The target was a homeodomain-like protein from Emiliania huxleyi.

Target sequence: KEWSPHEDELIRRGVEQLGCRWRVIAAQLPGRSDDAVRNRWSRLQDTAKSRTGGRDGGERSSWTRAEDDVIVQGVSELGHKWFEIARRLPGRTDHAIRNRW

Starting nanobody, numbered sequentially along the chain: EVQLQASGGGLVQPGGSLRLSCAASGIELILYTMSWYRQAPGKQREVVATIKGSGITEYQDSVEGRFTISRDMAKNTVYLQMNSLKPEDTAVYFCNARAIFKPGVQYWGQGTQVTVSS

Predicted starting complex, target first:
């Protein structure tokens, strides 16, 4: 029963906006109990501490390596034409791409 | 149908107080980050106060200490208590509900006018 990236994102957003209201968060995650959500959050925090303690700047804003490569290649080919680069990244805006650069 | 009904505005002297109300229907407040915004003539709409689902509040610097955002879950209503009002607080005030678990989904209430004038 692996946790998907989507489920992890809902947990992170829920904790940020709701705090430790596990039952409310779990209601947004079909098939997951409030205990399962709390335990998953604990593991996510342990992973984040390990990354913070071992290095600075792990995954931020859910950007993937592949997306970063598209940005780098797009700037090389097109310059700072963020709107045109955004056409290569469905689901990302030109503003988000500029900020990621 | 989601509706946010803002009320409680009016004309008040400097130093006075008003309490704004935002009655929500069609949503549960716990699932939304609720905010009050204001817009003065010729200015951009700006956030004034926010209350997260957790109950944690945040305020614009210019109103901190004078304004208090709160909510009543039983009445599905958000409030903005505005004390020590100044002429620069004159604006149309709007309530906003931003869904915590549905990115990009938000709702706006109709504005209520607040005028602070001697």
């Amino acid at each position: 029963k692996e946790w998907s990236p989507h489920e992890d994102e809902l947990i992170r957003r829920g904790v940020e906006q709701l705090g430790c209201r596990w039952r409310v968060i779990a209601a947004q995650l079909p098939g997951r109990s409030d205990d399962a959500v709390r335990n998953r959050w604990s593991r996510l925090q342990d992973t984040a501490k390990s990354r913070t303690g071992g290095r600075d700047g792990g995954e931020r804003s859910s950007w993937t390596r592949a997306e970063d490569d598209v940005i780098v290649q797009g700037v090389s080919e097109l310059g700072h034409k963020w709107f045109e680069i955004a056409r290569r990244l469905p689901g990302r805006t030109d503003h988000a791409i500029r900020n990621r650069w | 149908e989601v509706q946010l009904q803002a009320s409680g505005g009016g004309l008040v002297q400097p130093g006075g107080s008003l309490r704004l109300s935002c009655a929500a229907s069609g949503i549960e407040l716990i699932l939304y980050t609720m905010s009050w915004y204001r817009q003065a003539p010729g200015k951009q709409r700006e956030v004034v106060a926010t209350i997260k689902g957790s109950g944690i509040t945040e305020y614009q610097d210019s109103v901190e200490g004078r304004f208090t955002i709160s909510r009543d879950m039983a009445k599905n209503t958000v409030y903005l208590q505005m004390n020590s009002l100044k002429p620069e607080d004159t604006a149309v005030y709007f309530c906003n509900a931003r869904a915590i678990f549905k990115p990009g989904v938000q709702y706006w209430g109709q504005g209520t006018q607040v005028t602070v004038s001697s």

Every structure and outcome described here came from computation, and no affinity was measured.

The first variant combined T33S, S54G and P103I. In the nanobody, Thr33 of CDR1 had hydrogen-bonded to target Gln17, Ser54 of CDR2 had made a backbone hydrogen bond to Gln17 and rested on target Leu18, and Pro103 of CDR3 had lain against target Arg13. Predicted affinity decreased. No reliable binding mode emerged, and no single substitution could be blamed. The starting design remained the parent sequence, on which further substitutions were made.

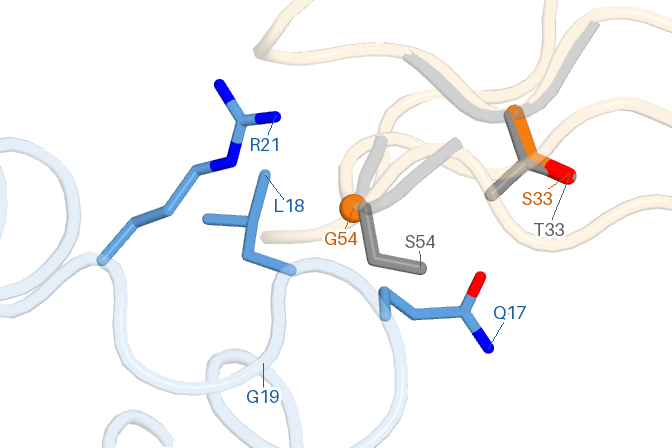
S54G and T33S near target Gln17, Leu18 and Arg21, with old side chains in gray, new ones in orange and target residues in blue. In every panel, a dashed line is a polar contact in that particular model; only those that persist from model to model count as bonds in the text.

The next variant joined T33S and P103I with K102Q, which replaced a CDR3 lysine that had no stable target contact. Predicted affinity increased greatly, and this became the parent sequence. In a shifted pose, Ser33 kept the bond to target Gln17, Gln102 grazed target Arg13, and Ile103 packed against both Arg13 and target Leu10. The backbone of nanobody Ala99 also gained a hydrogen bond to Arg13. Isoleucine may have covered more nonpolar surface than proline, and removing the lysine may have eased repulsion near the arginine, but these contributions were not separated.

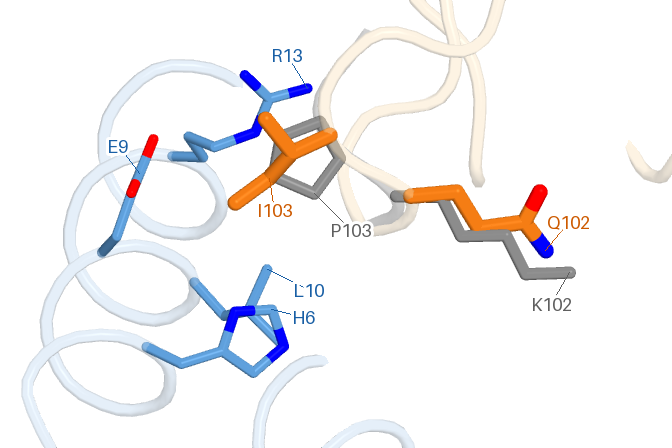
P103I and K102Q beside target His6, Glu9, Leu10 and Arg13.

A99S added a hydroxyl to the CDR3 alanine whose backbone bonded to target Arg13. The predicted effect was strongly negative, and the model could no longer place the nanobody with confidence. Serine can make the same backbone bond, so the contacts did not explain the loss; the methyl group may have helped shape the loop. The parent sequence was kept.

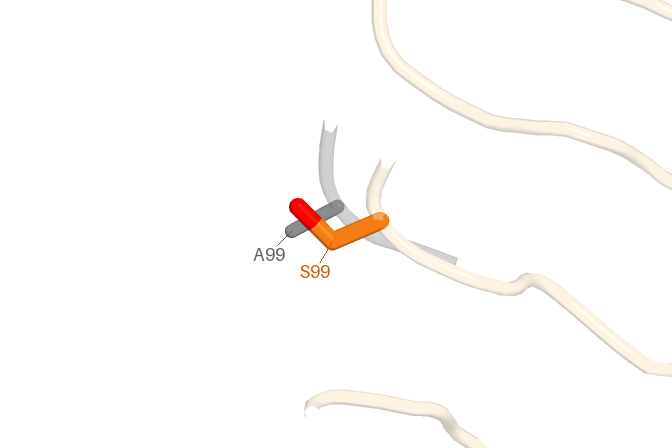
A99S, with no target residue close enough to be drawn.

E58Y and I100Q were tested together. Glu58 of CDR2 had no persistent partner, whereas Ile100 of CDR3 packed against target Arg13, Gln17 and Leu18 and bonded to Arg13 through its backbone. The pair was expected to reduce affinity sharply and was dropped. No dependable complex was found. A polar amide probably suited this partly nonpolar surface less well than isoleucine, although the tyrosine could also have contributed.

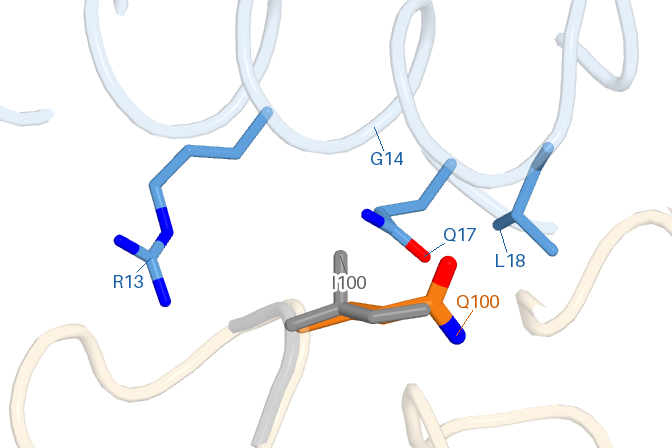
I100Q among target Arg13, Gly14, Gln17 and Leu18.

Another variant carried L31F and K52T. Leu31 of CDR1 had leaned on target Gln28, and Lys52 of CDR2 had formed a salt bridge with target Glu16 while lying along Gln17. Predicted affinity fell steeply, the pose became uncertain, and neither change was retained. Threonine is too short and lacks the charge to make that bridge, while phenylalanine is bulkier than leucine; either could have mattered.

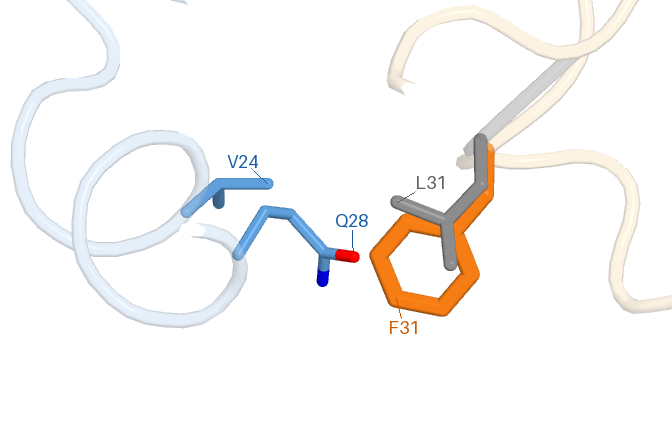
L31F near target Val24 and Gln28.

F101M replaced the CDR3 ring that lay among target Leu10, Gly14, Leu18, Ile25 and Gln28. This substitution was expected to reduce affinity greatly, and no clear docking arrangement remained. A glycine in a helix leaves a hollow that a flat ring can cover, and flexible methionine probably filled the space over Gly14 less well. Hydrophobicity alone seemed insufficient, and Phe101 stayed.

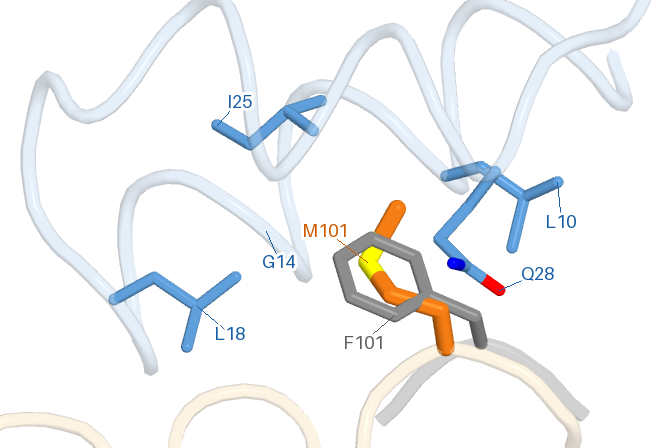
F101M among target Leu10, Gly14, Leu18, Ile25 and Gln28.

S54L was paired with A99T. In the parent sequence, Ser54 bonded to the backbone of target Gln17 through both its main chain and its hydroxyl and touched Leu18, while Ala99 held target Arg13 through its backbone. The predicted effect was heavily negative, so the pair was discarded. The nanobody had no convincing placement. Both substitutions added bulk where main chains approached the target, which may have obstructed the fit.

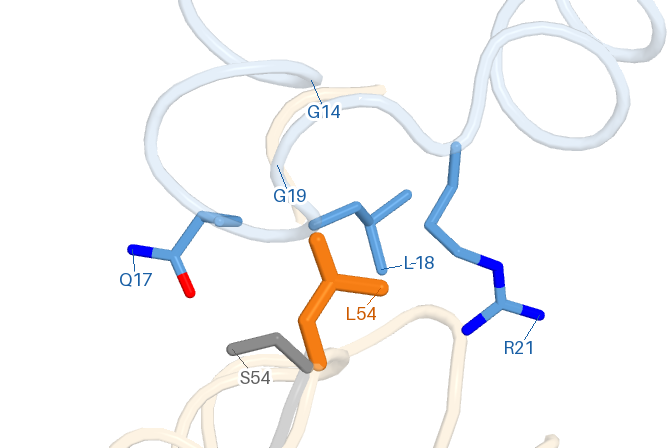
S54L near target Gln17, Leu18, Gly19 and Arg21.

I100P put proline in place of the isoleucine spanning target Arg13, Gln17 and Leu18. Predicted affinity decreased drastically, with no trustworthy pose, and the isoleucine was kept. Proline offers less side-chain reach and restricts the main chain, so it could have disturbed both the packing and the backbone bond to Arg13.

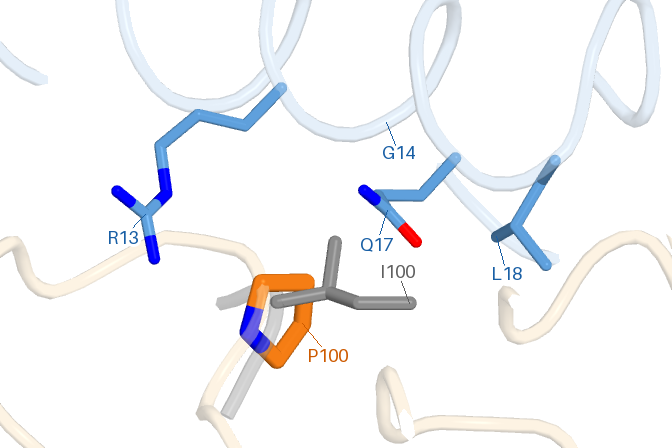
I100P beside target Arg13, Gly14, Gln17 and Leu18.

K52R, A99N and I103P together altered the lysine bridging to target Glu16, the alanine bonded to Arg13, and the isoleucine covering Leu10 and Arg13. A large decrease in affinity was predicted, and the parent sequence stood. The binding mode was unresolved. Arginine preserved the positive charge, but the two accompanying CDR3 changes made it impossible to tell whether it could replace lysine.

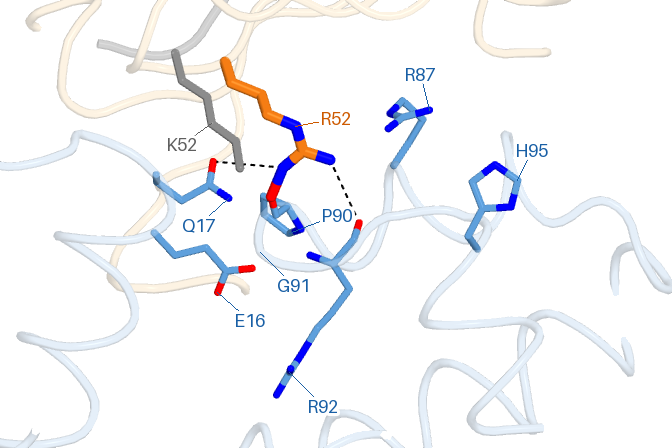
K52R with target residues including Glu16, Gln17, Arg87 and Arg92.

L31S and I100E made two aliphatic residues polar, the leucine touching target Gln28 and the isoleucine lying across Arg13, Gln17 and Leu18. This variant was expected to reduce affinity severely and was set aside. It yielded no credible complex. Glutamate might in principle have paired with Arg13, but placing a charge against Leu18 is costly, and the serine also gave up packing surface.

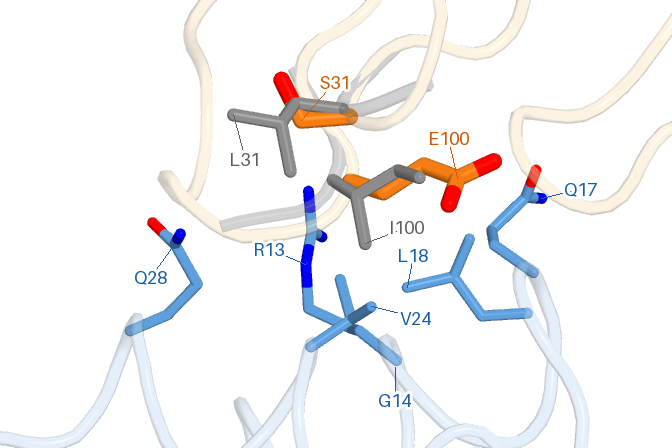
I100E and L31S near target Arg13, Gln17, Leu18, Val24 and Gln28.

S54T added one methyl group to the serine that bonded to the backbone of target Gln17 and touched Leu18. The predicted effect was strongly negative. Thr54 kept the main-chain bond and the Leu18 contact but lost the hydroxyl bond. The pose shifted, and nanobody Ser33 and Lys52 lost their respective bonds to target Gln17 and Glu16. A branched side chain apparently fitted poorly here, displacing other contacts, and it was not adopted.

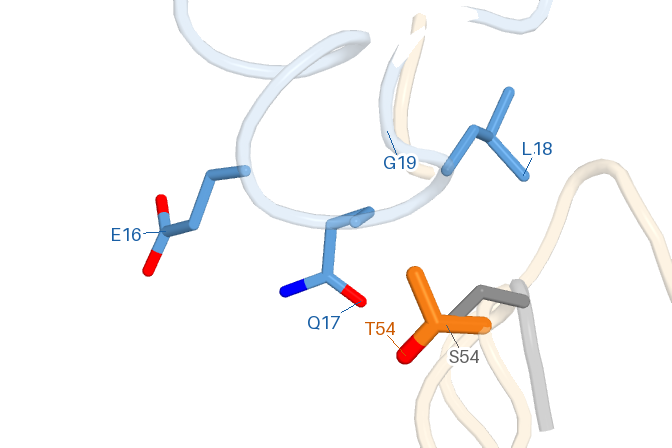
S54T beside target Glu16, Gln17, Leu18 and Gly19.

S33T and I103P restored two starting residues, replacing the serine bonded to target Gln17 and the isoleucine on Leu10 and Arg13. Predicted affinity dropped sharply, and the parent sequence was unchanged. In the altered pose Thr33 still bonded to Gln17, but Pro103 reached only Arg13. Because Gln102 remained, K102Q alone evidently did not account for the earlier gain. The lost Leu10 contact suggested a role for Ile103, though position 33 had changed too.

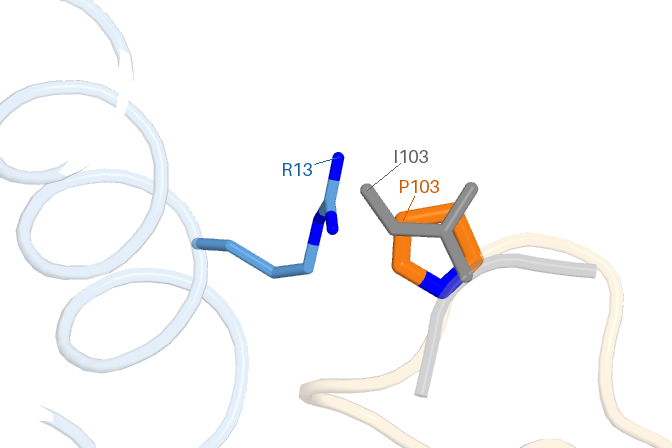
I103P next to target Arg13.

G53A and A99V enlarged two small residues whose backbones bonded to target Gln17 and Arg13, respectively. The combination was expected to reduce affinity substantially and was abandoned. No well-defined pose was obtained. Glycine permits backbone angles that alanine disfavors, and valine may have crowded CDR3, but neither explanation was tested alone.

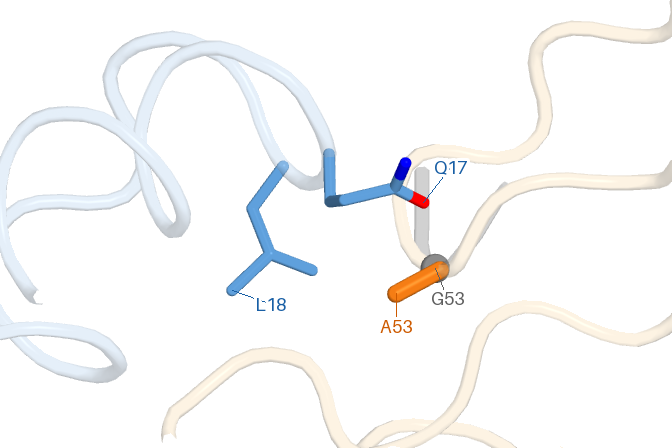
G53A near target Gln17 and Leu18.

L31Y, S54T and I103P changed the nanobody's contacts with target Gln28, with Gln17 and Leu18, and with Leu10 and Arg13, in that order. The predicted effect was very negative, and none was carried forward. The complex could not be modelled reliably. Since S54T had been unfavorable by itself, little could be learned about the tyrosine.

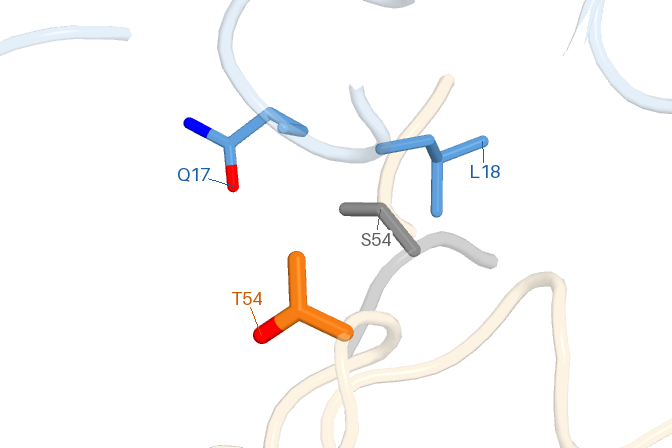
S54T beside target Gln17 and Leu18.

S33N replaced the hydroxyl bonded to target Gln17 with an amide, and E58D shortened an acidic side chain that lacked a lasting contact. Predicted affinity decreased greatly, leaving the parent sequence in place. The nanobody's position was uncertain. Asparagine can form hydrogen bonds, but its size and geometry may have been unsuitable; an effect of the aspartate was not excluded.

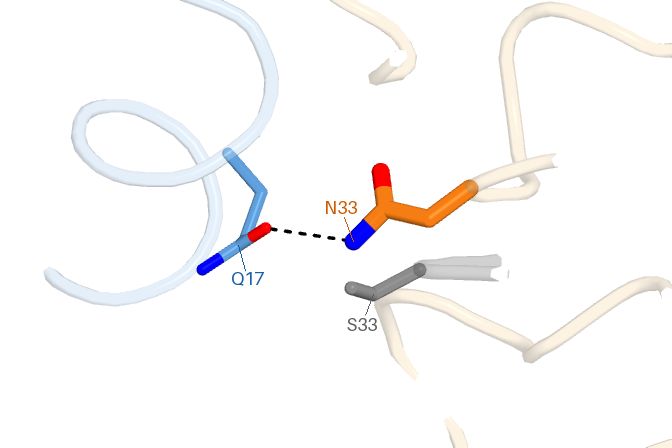
S33N near target Gln17.

Y32N in CDR1 and Q106V in CDR3 changed residues that had no consistent contact with the target. They were expected to enhance affinity, and both entered the parent sequence. The pose shifted, yet neither new residue made a stable target contact. The contacts therefore offered no explanation, although an indirect effect on loop shape was possible.

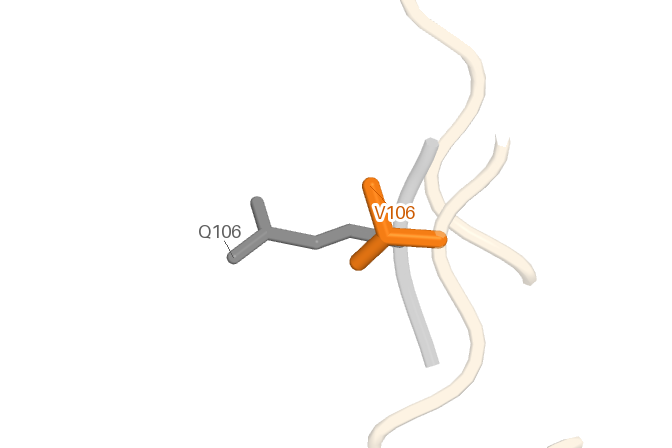
Q106V, with no target residue near enough to be shown.

S54G, now made alone, removed the side chain that touched target Leu18 and bonded to the Gln17 backbone. Predicted affinity increased, and the substitution was carried forward. Gly54 kept the main-chain bond to Gln17 and gained a backbone bond to Arg21 in a target loop, even though the adjusted pose brought nanobody Glu58 near the like charge of target Glu16. Glycine's small size and flexibility probably allowed a closer backbone fit. Its presence in the first variant, which was predicted to bind less well, suggested that its value depended on the surrounding sequence.

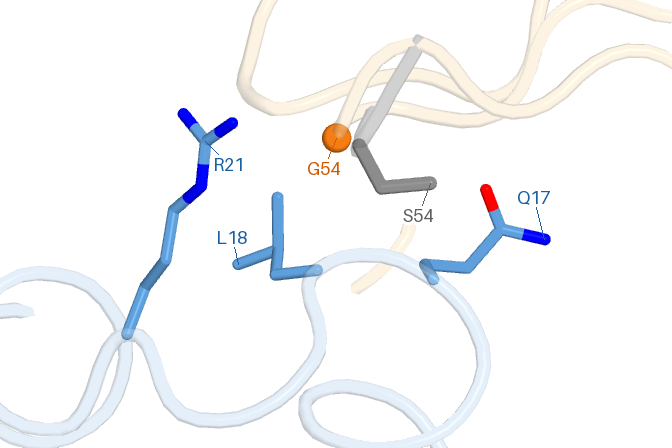
S54G beside target Gln17, Leu18 and Arg21.

I30Y, K52Q and G54L were then combined. Ile30 of CDR1 had only brushed target Leu18, Arg21 and Val24, Lys52 had bridged to Glu16, and Gly54 had bonded to Gln17 and Arg21. The predicted effect was strongly negative, with no reliable pose, and the variant was rejected. Loss of the salt bridge and renewed bulk at position 54 were plausible causes, but their shares and that of the tyrosine were unknown.

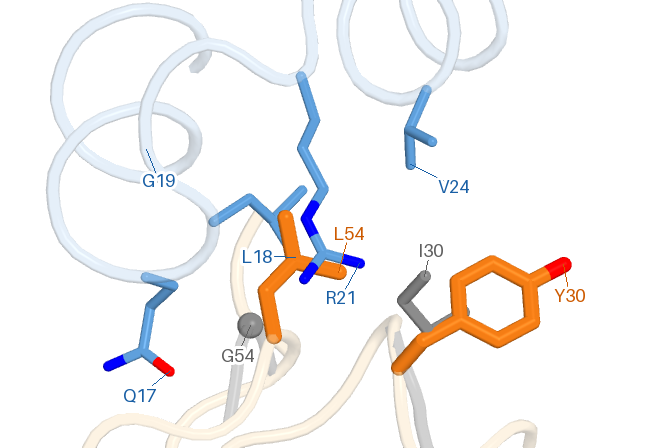
G54L and I30Y near target Gln17, Leu18, Arg21 and Val24.

The best design overall thus carried Y32N, T33S, S54G, K102Q, P103I and Q106V. Its predicted affinity was far higher than that of the starting nanobody, and its interface was modelled with confidence.

Final sequence: EVQLQASGGGLVQPGGSLRLSCAASGIELILNSMSWYRQAPGKQREVVATIKGGGITEYQDSVEGRFTISRDMAKNTVYLQMNSLKPEDTAVYFCNARAIFQIGVVYWGQGTQVTVSS

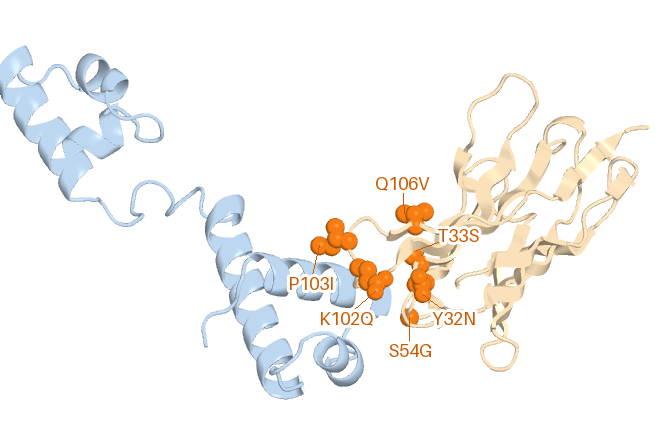
The final complex, with the target in pale blue, the nanobody in pale orange and side chains differing from the start as orange spheres.

Against this target, the predictions favored a hydrophobic CDR3 laid on the helical surface: aromatic Phe101 over target Gly14 and its nonpolar neighbors, Ile100 across target Arg13, Gln17 and Leu18, and Ile103 against target Glu9, Leu10 and Arg13. They also favored small residues at backbone contacts, with nanobody Ala99 bonding to Arg13, Gly53 to Gln17, and Gly54 to both Gln17 and Arg21. Nanobody Lys52 supplied a positive charge for target Glu16 and Leu31 packed on target Gln28, although neither was varied alone. The changes most clearly disfavored in the predictions were methionine at 101, proline at 100, serine at 99 and threonine at 54. Polar residues at 100, proline at 103 and larger residues at 53 or 99 also appeared best avoided, on the weaker evidence of combined substitutions.